# Designing a minibinder against a HEPN domain

The target is a HEPN domain-containing protein from a bacterium of the FCB group.

Target sequence: MTQYKEEDYINYRIERARETILEVQTHIENEFWNTAINRMYYACFYAVSALLFKNNIEVASHSGIRNKFGEVFVKTGIINREIAKHYTDLFEKRQKGDYNDFFDYDEETVLRLFPKSQQFIDIIEKALQQ

Starting binder, 72 residues: SEVAAMERMMARLEKLDPEDEAFNAILAKLFKMLIKANEQGKAETNPRIQEVQKQLSALAKQQGVKLPDDSQ

Predicted starting complex, target first:
């Protein structure tokens, strides 16, 4: 019988993040640029959710999660500002792509953001180990 | 009762889109309640809590996530 611990929630969110970021490769191959960015955002969002949970931060909205991430981890220097700026960029791009049926991001943007999204998840996972 | 609340939260998670803000909030809250129940020794002795944990593991598996050792 399994008795859930804090690490089980963290594992749940991180594995969701890893599975979601793996999907991006397929979307790049199919030239689904807006979907690729959407998947990058959600992958990073799942990782940040794990970090907030470990630190007993209760917030549910996308904007609230971004604000608390900035306040607790970025302003304090725990997470590098350049890495944190990537999350804000994805947050804004996901909103723009979701609300504008005629707007399309391009391959250059997706290929630039993809390795940064992988790096973001790696950095969050490392921070979770401390 | 806290167990009844856990059951209702689990039922809501099964109906919600995993990308919904409500899913995110309820998942975190349910995990906190399950962790607290484990710390209190209630998870070992309450089959309703054990069933909630099985349901949550099954939901995670549907999302491609393998939680520890409750695969049935």
């Amino acid at each position: 019988m399994t008795q859930y611990k804090e690490e089980d929630y963290i594992n749940y969110r991180i594995e969701r993040a890893r599975e979601t970021i793996l999907e991006v490769q397929t979307h790049i191959e199919n030239e689904f640029w807006n979907t690729a960015i959407n998947r990058m955002y959600y992958a990073c969002f799942y990782a940040v959710s794990a970090l907030l949970f470990k630190n007993n931060i209760e917030v549910a909205s996308h904007s609230g999660i971004r604000n608390k991430f900035g306040e607790v981890f970025v302003k304090t220097g725990i997470i590098n500002r350049e890495i944190a700026k990537h999350y804000t960029d994805l947050f804004e791009k996901r909103q723009k792509g979701d609300y504008n049926d005629f707007f399309d991001y391009d391959e250059e943007t997706v290929l630039r953001l993809f390795p940064k999204s992988q790096q973001f998840i790696d950095i969050i996972e490392k921070a979770l180990q401390q | 009762s806290e167990v009844a609340a856990m059951e209702r939260m689990m039922a809501r998670l099964e109906k919600l889109d995993p990308e919904d803000e409500a899913f995110n909030a309820i998942l975190a809250k349910l995990f906190k309640m399950l962790i607290k129940a484990n710390e209190q020794g209630k998870a070992e002795t309450n089959p309703r809590i054990q069933e909630v944990q099985k349901q949550l593991s099954a939901l995670a598996k549907q999302q491609g996530v393998k939680l520890p050792d409750d695969s049935q």

The site spans the target's N-terminal loop (M1 to K5), a helical surface bearing Y9, Y12, R13, R39, F45, S49 and F53, and the stretch from E58 to H62. All structures and outcomes here are a model's predictions, not measurements.

Each variant adds mutations to the parent sequence, the best binder so far.

## L27→F + G64→R

Binder L27 rests against target Y9, Y12 and R13, while G64 grazes target E19. The mutations loosen the predicted grip. R64 only brushes the target, F27 loses target R13, and binder F31 loses target Y12. The ring may fit less well than leucine.

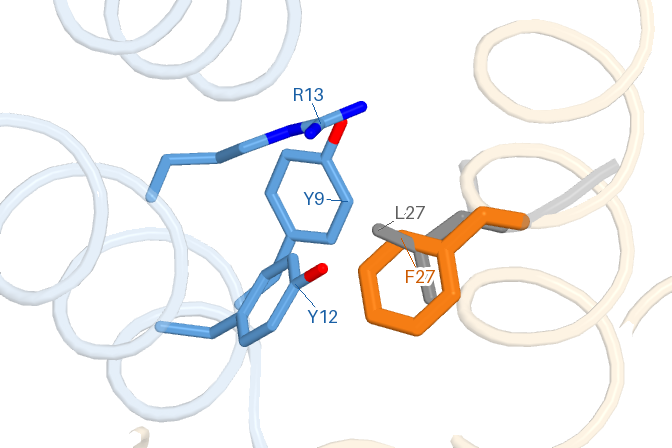
L27→F beside target Y9, Y12 and R13, with the old side chain gray, the new one orange and target residues blue. These views use one predicted model apiece and draw its polar contacts as dashes; a bond that most other predictions lack is treated as absent in the text.

## I35→L + V65→T

Binder I35 touches target K5, E6 and F53; V65 touches target Y12, E15 and R16. Modelled binding moves downward. Both positions keep their partners and L35 adds target Y4, but binder F31 and Q63 lose target Y12, suggesting disturbed packing nearby.

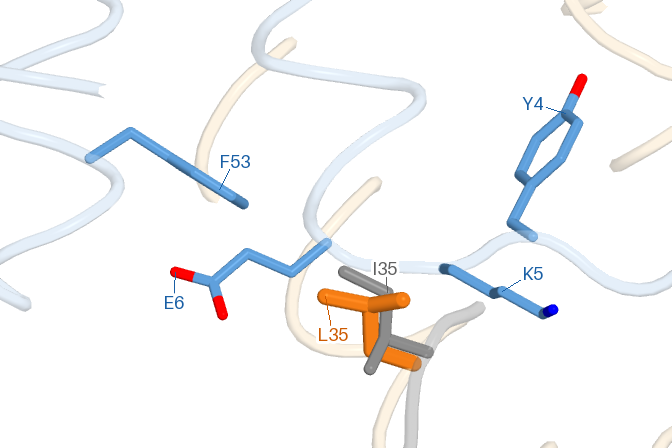
I35→L with target Y4, K5, E6 and F53.

## E19→D + L27→F

Binder E19 forms a salt bridge with target R39 and leans on Y42; L27 meets target Y9, Y12 and R13. The predicted interaction is undermined. D19 keeps the bridge and adds hydrogen bonds to target Y42 and Y46, but F27 again loses R13, making it the likelier liability.

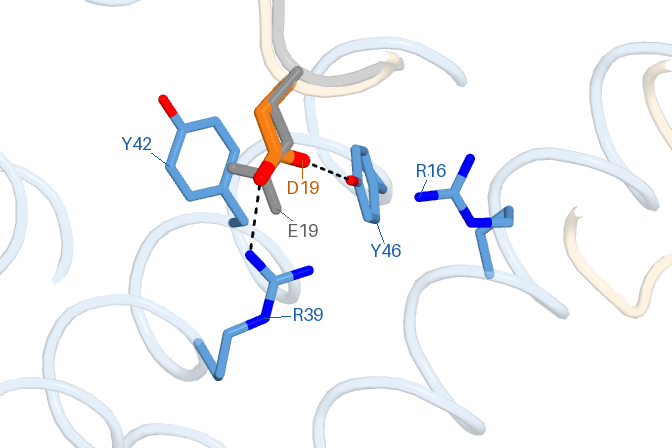
E19→D with target R39, Y42 and Y46.

## L27→F + Q53→H

Here the L27 mutation joins one at binder Q53, which hydrogen-bonds to target T2 and Y4. This variant is expected to fall far behind the parent. H53 preserves those bonds, but F27 loses target R13, and binder F31 and I35 lose target F53. Poorer hydrophobic packing may be responsible.

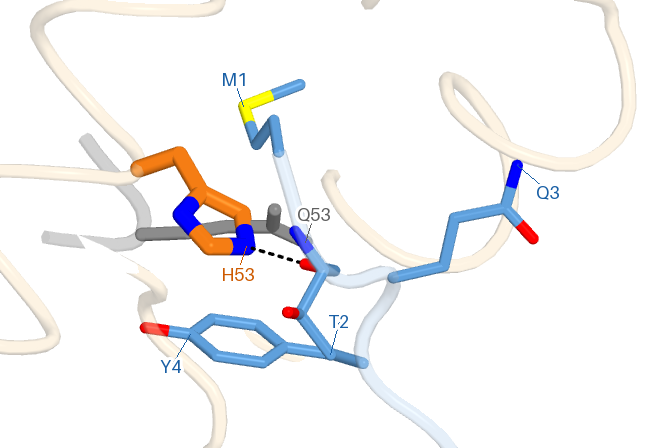
Q53→H beside target M1 to Y4.

## L59→V + A60→L

Binder L59 has no lasting target contact, and A60 touches target Y12. Predicted binding is essentially unaltered, and the parent stays. V59 remains off the interface and L60 still meets Y12, so there seems to be room for leucine. Binder L27 loses target R13 and F31 loses target Y12 here too, so those losses alone need not be costly.

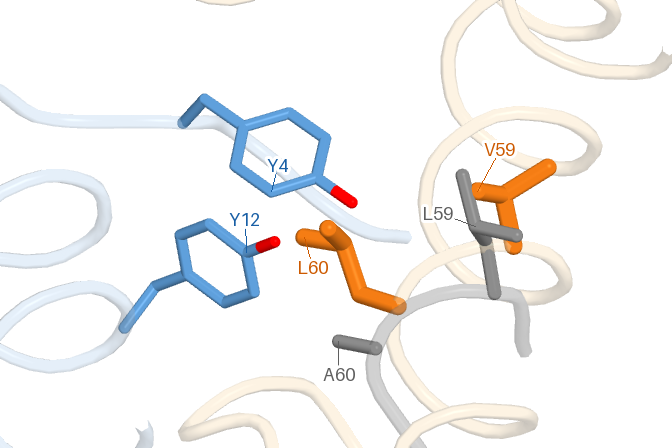
L59→V + A60→L near target Y4 and Y12.

## E19→P + E21→D

Binder E19 pairs with target R39, while E21 lies against target S61 and bonds to the H62 backbone. The modelled grip loosens. Proline cannot form the salt bridge, and the shorter D21 still bonds to H62 but loses S61. Either loss could matter.

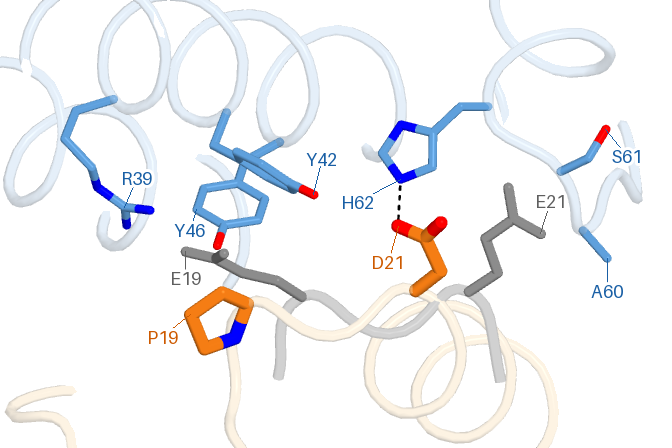
E19→P + E21→D with target R39, Y42, S61 and H62.

## E21→H + L67→Y

Binder E21 holds target S61 and H62; L67 nestles among target Y4, D8 and Y12. Predicted binding declines. H21 only skims the surface, and Y67 trades Y4 and D8 for target N11, probably weakening both patches.

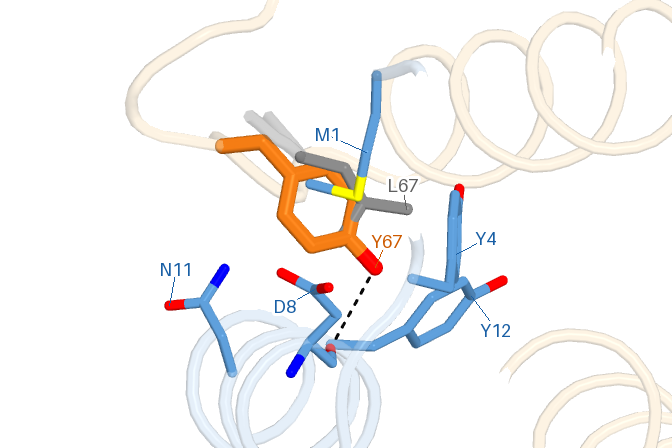
L67→Y with target Y4, D8, N11 and Y12.

## M9→I + E44→A

Binder M9 lies off the interface; E44 touches target M1 and hydrogen-bonds to Q3. The computed interaction is reinforced, and this variant becomes the parent sequence. I9 stays clear of the target, and A44 keeps only M1. Binder D70 gains a backbone bond to target T2, while binder S57 loses its bonds to target Y4. These contacts do not readily explain the gain.

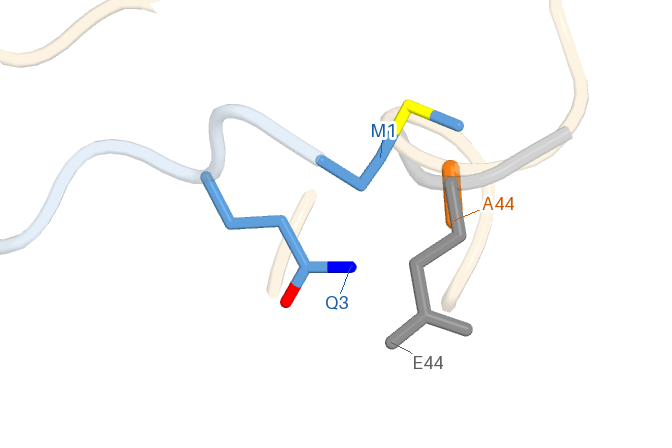
E44→A with target M1 and Q3.

## A5→E + N24→D

Binder A5 makes no stable target contact, whereas N24 hydrogen-bonds to target R13 and S49 and touches F45. The variant is predicted to underperform its new parent. E5 stays off the interface. D24 forms a salt bridge with R13 but loses S49, perhaps because aspartate lacks asparagine's hydrogen-bond donor.

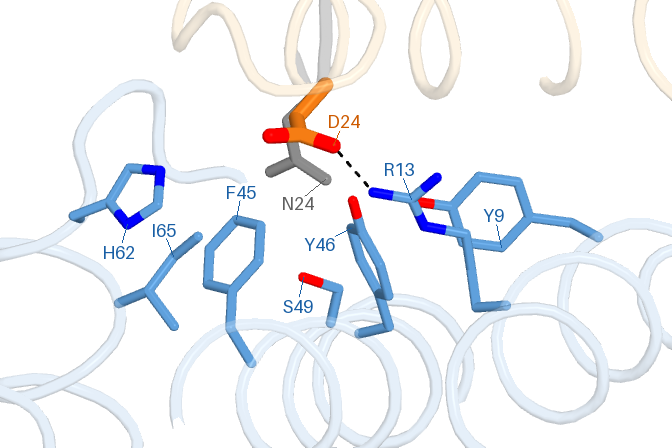
N24→D with target R13, F45 and S49.

## N24→D + N46→D

Binder N24, which links target R13 and S49, now changes alongside N46, a loop residue off the interface. Modelled binding is reduced. D46 finds no partner, D24 again gives up S49, and the salt bridge from binder K32 to target E58 disappears.

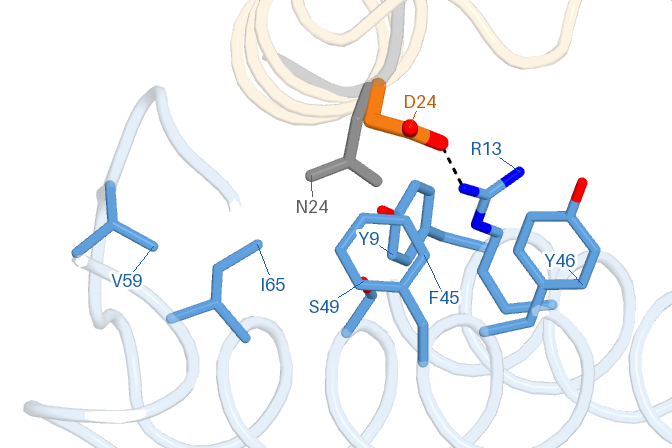
N24→D among target Y9, R13, F45 and S49.

## N24→D + K61→A

The same N24 mutation accompanies one at binder K61, which has no persistent target contact. The predicted grip slackens. A61 makes no contact either, and D24 again lacks the S49 bond. The recurring decline with different companions implicates aspartate: a salt bridge may not repay the cost of partly burying a charge.

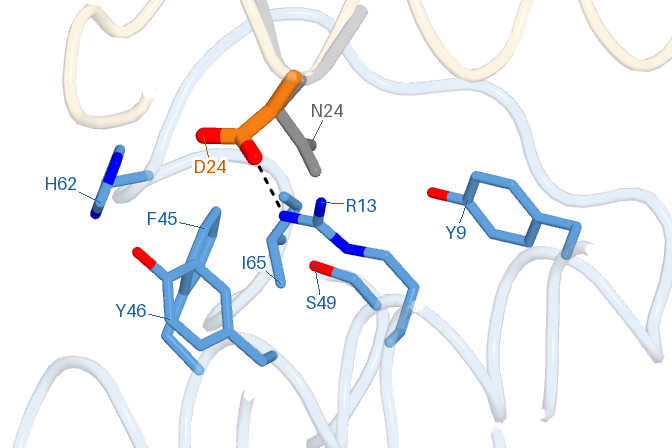
N24→D near target R13, F45, Y46 and S49.

## N38→E + A60→S

Binder N38 lies against target Q3, and A60 against target Y12. Modelled binding drops sharply. Both contacts survive, but binder Q53 and D70 lose hydrogen bonds to the target T2 backbone. The new charge may unsettle this loop, or serine may suit the tyrosine less well than alanine or leucine.

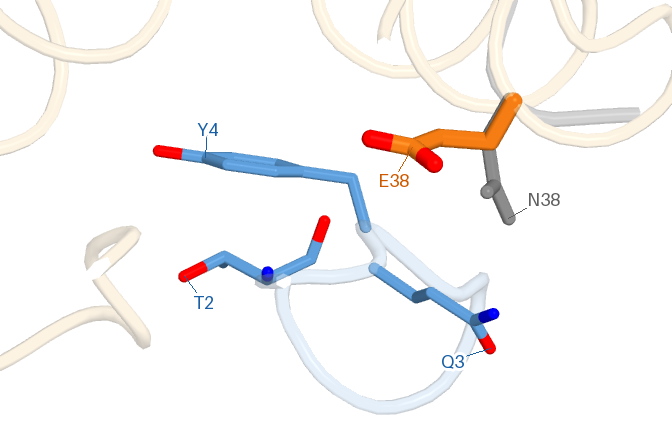
N38→E with target T2, Q3 and Y4.

## A28→V + K32→L

Binder A28 sits against target Y9 and F53; K32 touches F53 and forms a salt bridge with target E58. The predicted interaction is severely undermined. Both keep their neighbours, but leucine cannot form the bridge. Binder L27 also loses target R13, and F31 loses F53, as though valine wedges the helix away.

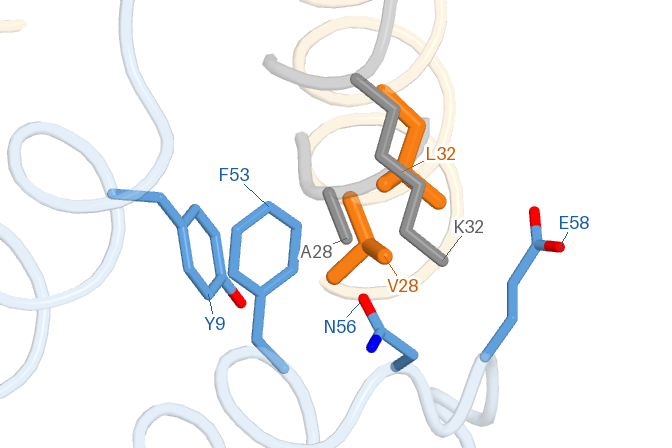
A28→V + K32→L with target Y9, F53 and E58.

## N38→W + Q53→I

Binder N38 meets target Q3, and Q53 bonds to target T2 and Y4. The variant is expected to trail the parent by a wide margin. W38 spreads across target M1 to Q3, while I53 loses the T2 bond. The added surface apparently cannot replace a precise polar fit, though either mutation could be responsible.

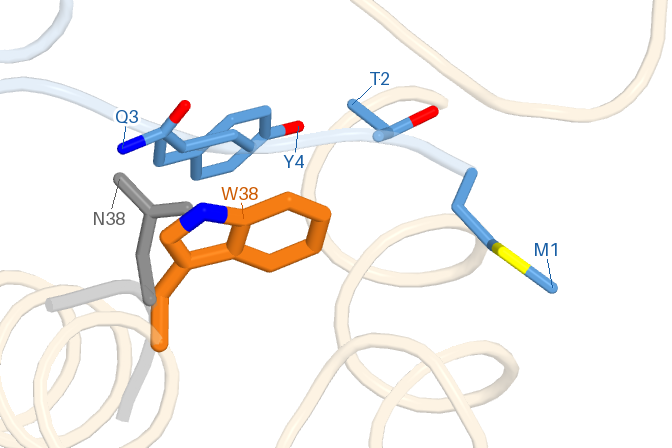
N38→W beside target M1 to Y4.

## A25→Q + A28→K

Binder A25 touches target A60, and A28 faces target Y9 and F53. Predicted binding is greatly reduced. Q25 keeps its contact, while K28 leaves Y9 and bonds to the target V59 backbone. As with V28, binder L27 and F31 lose target R13 and F53 respectively, suggesting little room at position 28.

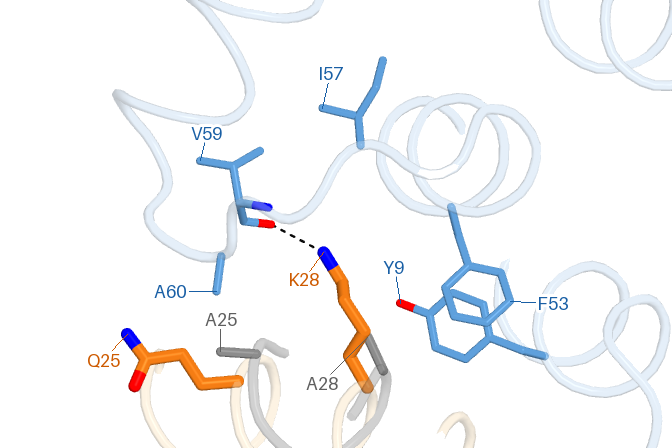
A25→Q + A28→K with target Y9, F53, V59 and A60.

## A43→G + S57→R

Binder A43 has no lasting target contact, and S57 only grazes target Y4. The predicted grip tightens, and this variant becomes the parent. G43 and R57 make only glancing contacts, but binder N38, Q50 and Q53 gain hydrogen bonds with target Q3, T2 and Y4 respectively. Glycine's flexibility may help the binder settle around this loop, although neither mutation is tested alone.

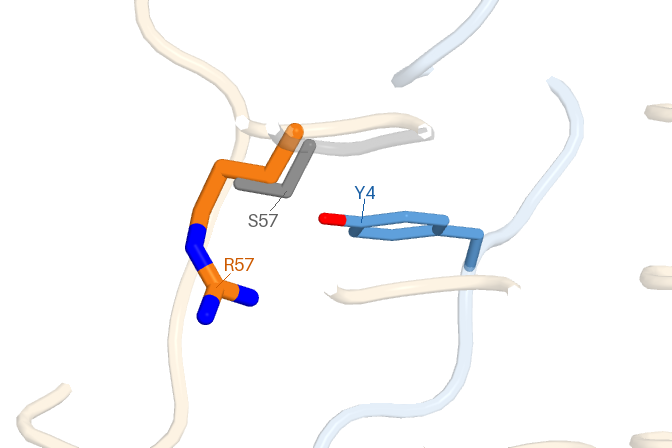
S57→R beside target Y4.

## G41→E + Q53→M

Binder G41 brushes target Q3, while the Q53 side chain bonds to the backbone of target T2 and Y4. Modelled binding falls steeply. E41 has no stable partner, and M53 keeps only its packing and its own backbone bond to Y4. Binder N38 also loses its bond to the Y4 backbone. Disruption of this polar network is a plausible cause.

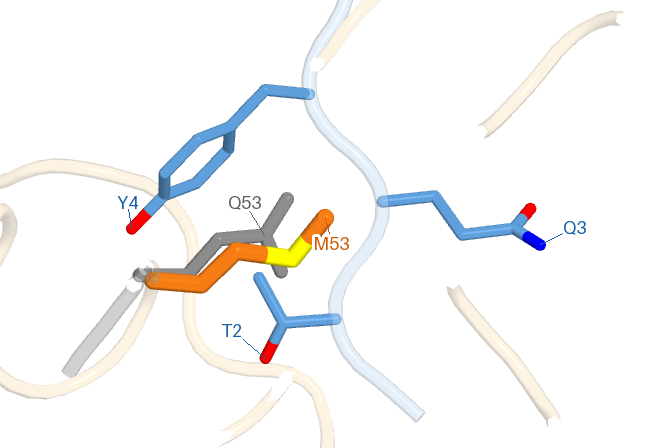
Q53→M with target T2, Q3 and Y4.

## What this target wants

The best design carries M9→I + A43→G + E44→A + S57→R. It is predicted to bind far better than the starting binder, with a confidently modelled interface.

Final sequence: SEVAAMERIMARLEKLDPEDEAFNAILAKLFKMLIKANEQGKGATNPRIQEVQKQLRALAKQQGVKLPDDSQ

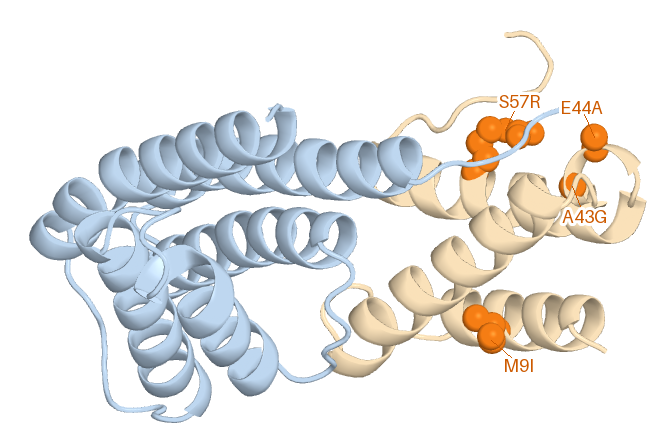
The final complex, with the target pale blue, the binder pale orange and side chains that differ from the start as orange spheres.

Because the mutations come in pairs, preferences at single positions are inferences. The predictions favor a hydrophobic core of binder L27, A28, F31 and I35 against target Y9, Y12 and F53, with V65 and L67 also covering Y12. Position 28 seems to need a small side chain, while position 60 tolerates leucine.

Around this core, they favor neutral amides: binder N24 between target R13 and S49, and N38 and Q53 along the target's N-terminal loop, supported by Q50 and D70. Charged residues suit the rim, with binder E19 facing target R39, E21 at target H62, and K32 paired with target E58.

The modelled results argue against aromatic rings at binder positions 27 and 67, aspartate at 24, extra bulk at 28, and the replacements tried at 38 and 53. The predicted gains come from leaving these anchors intact and changing peripheral residues, mostly near the target's N-terminus.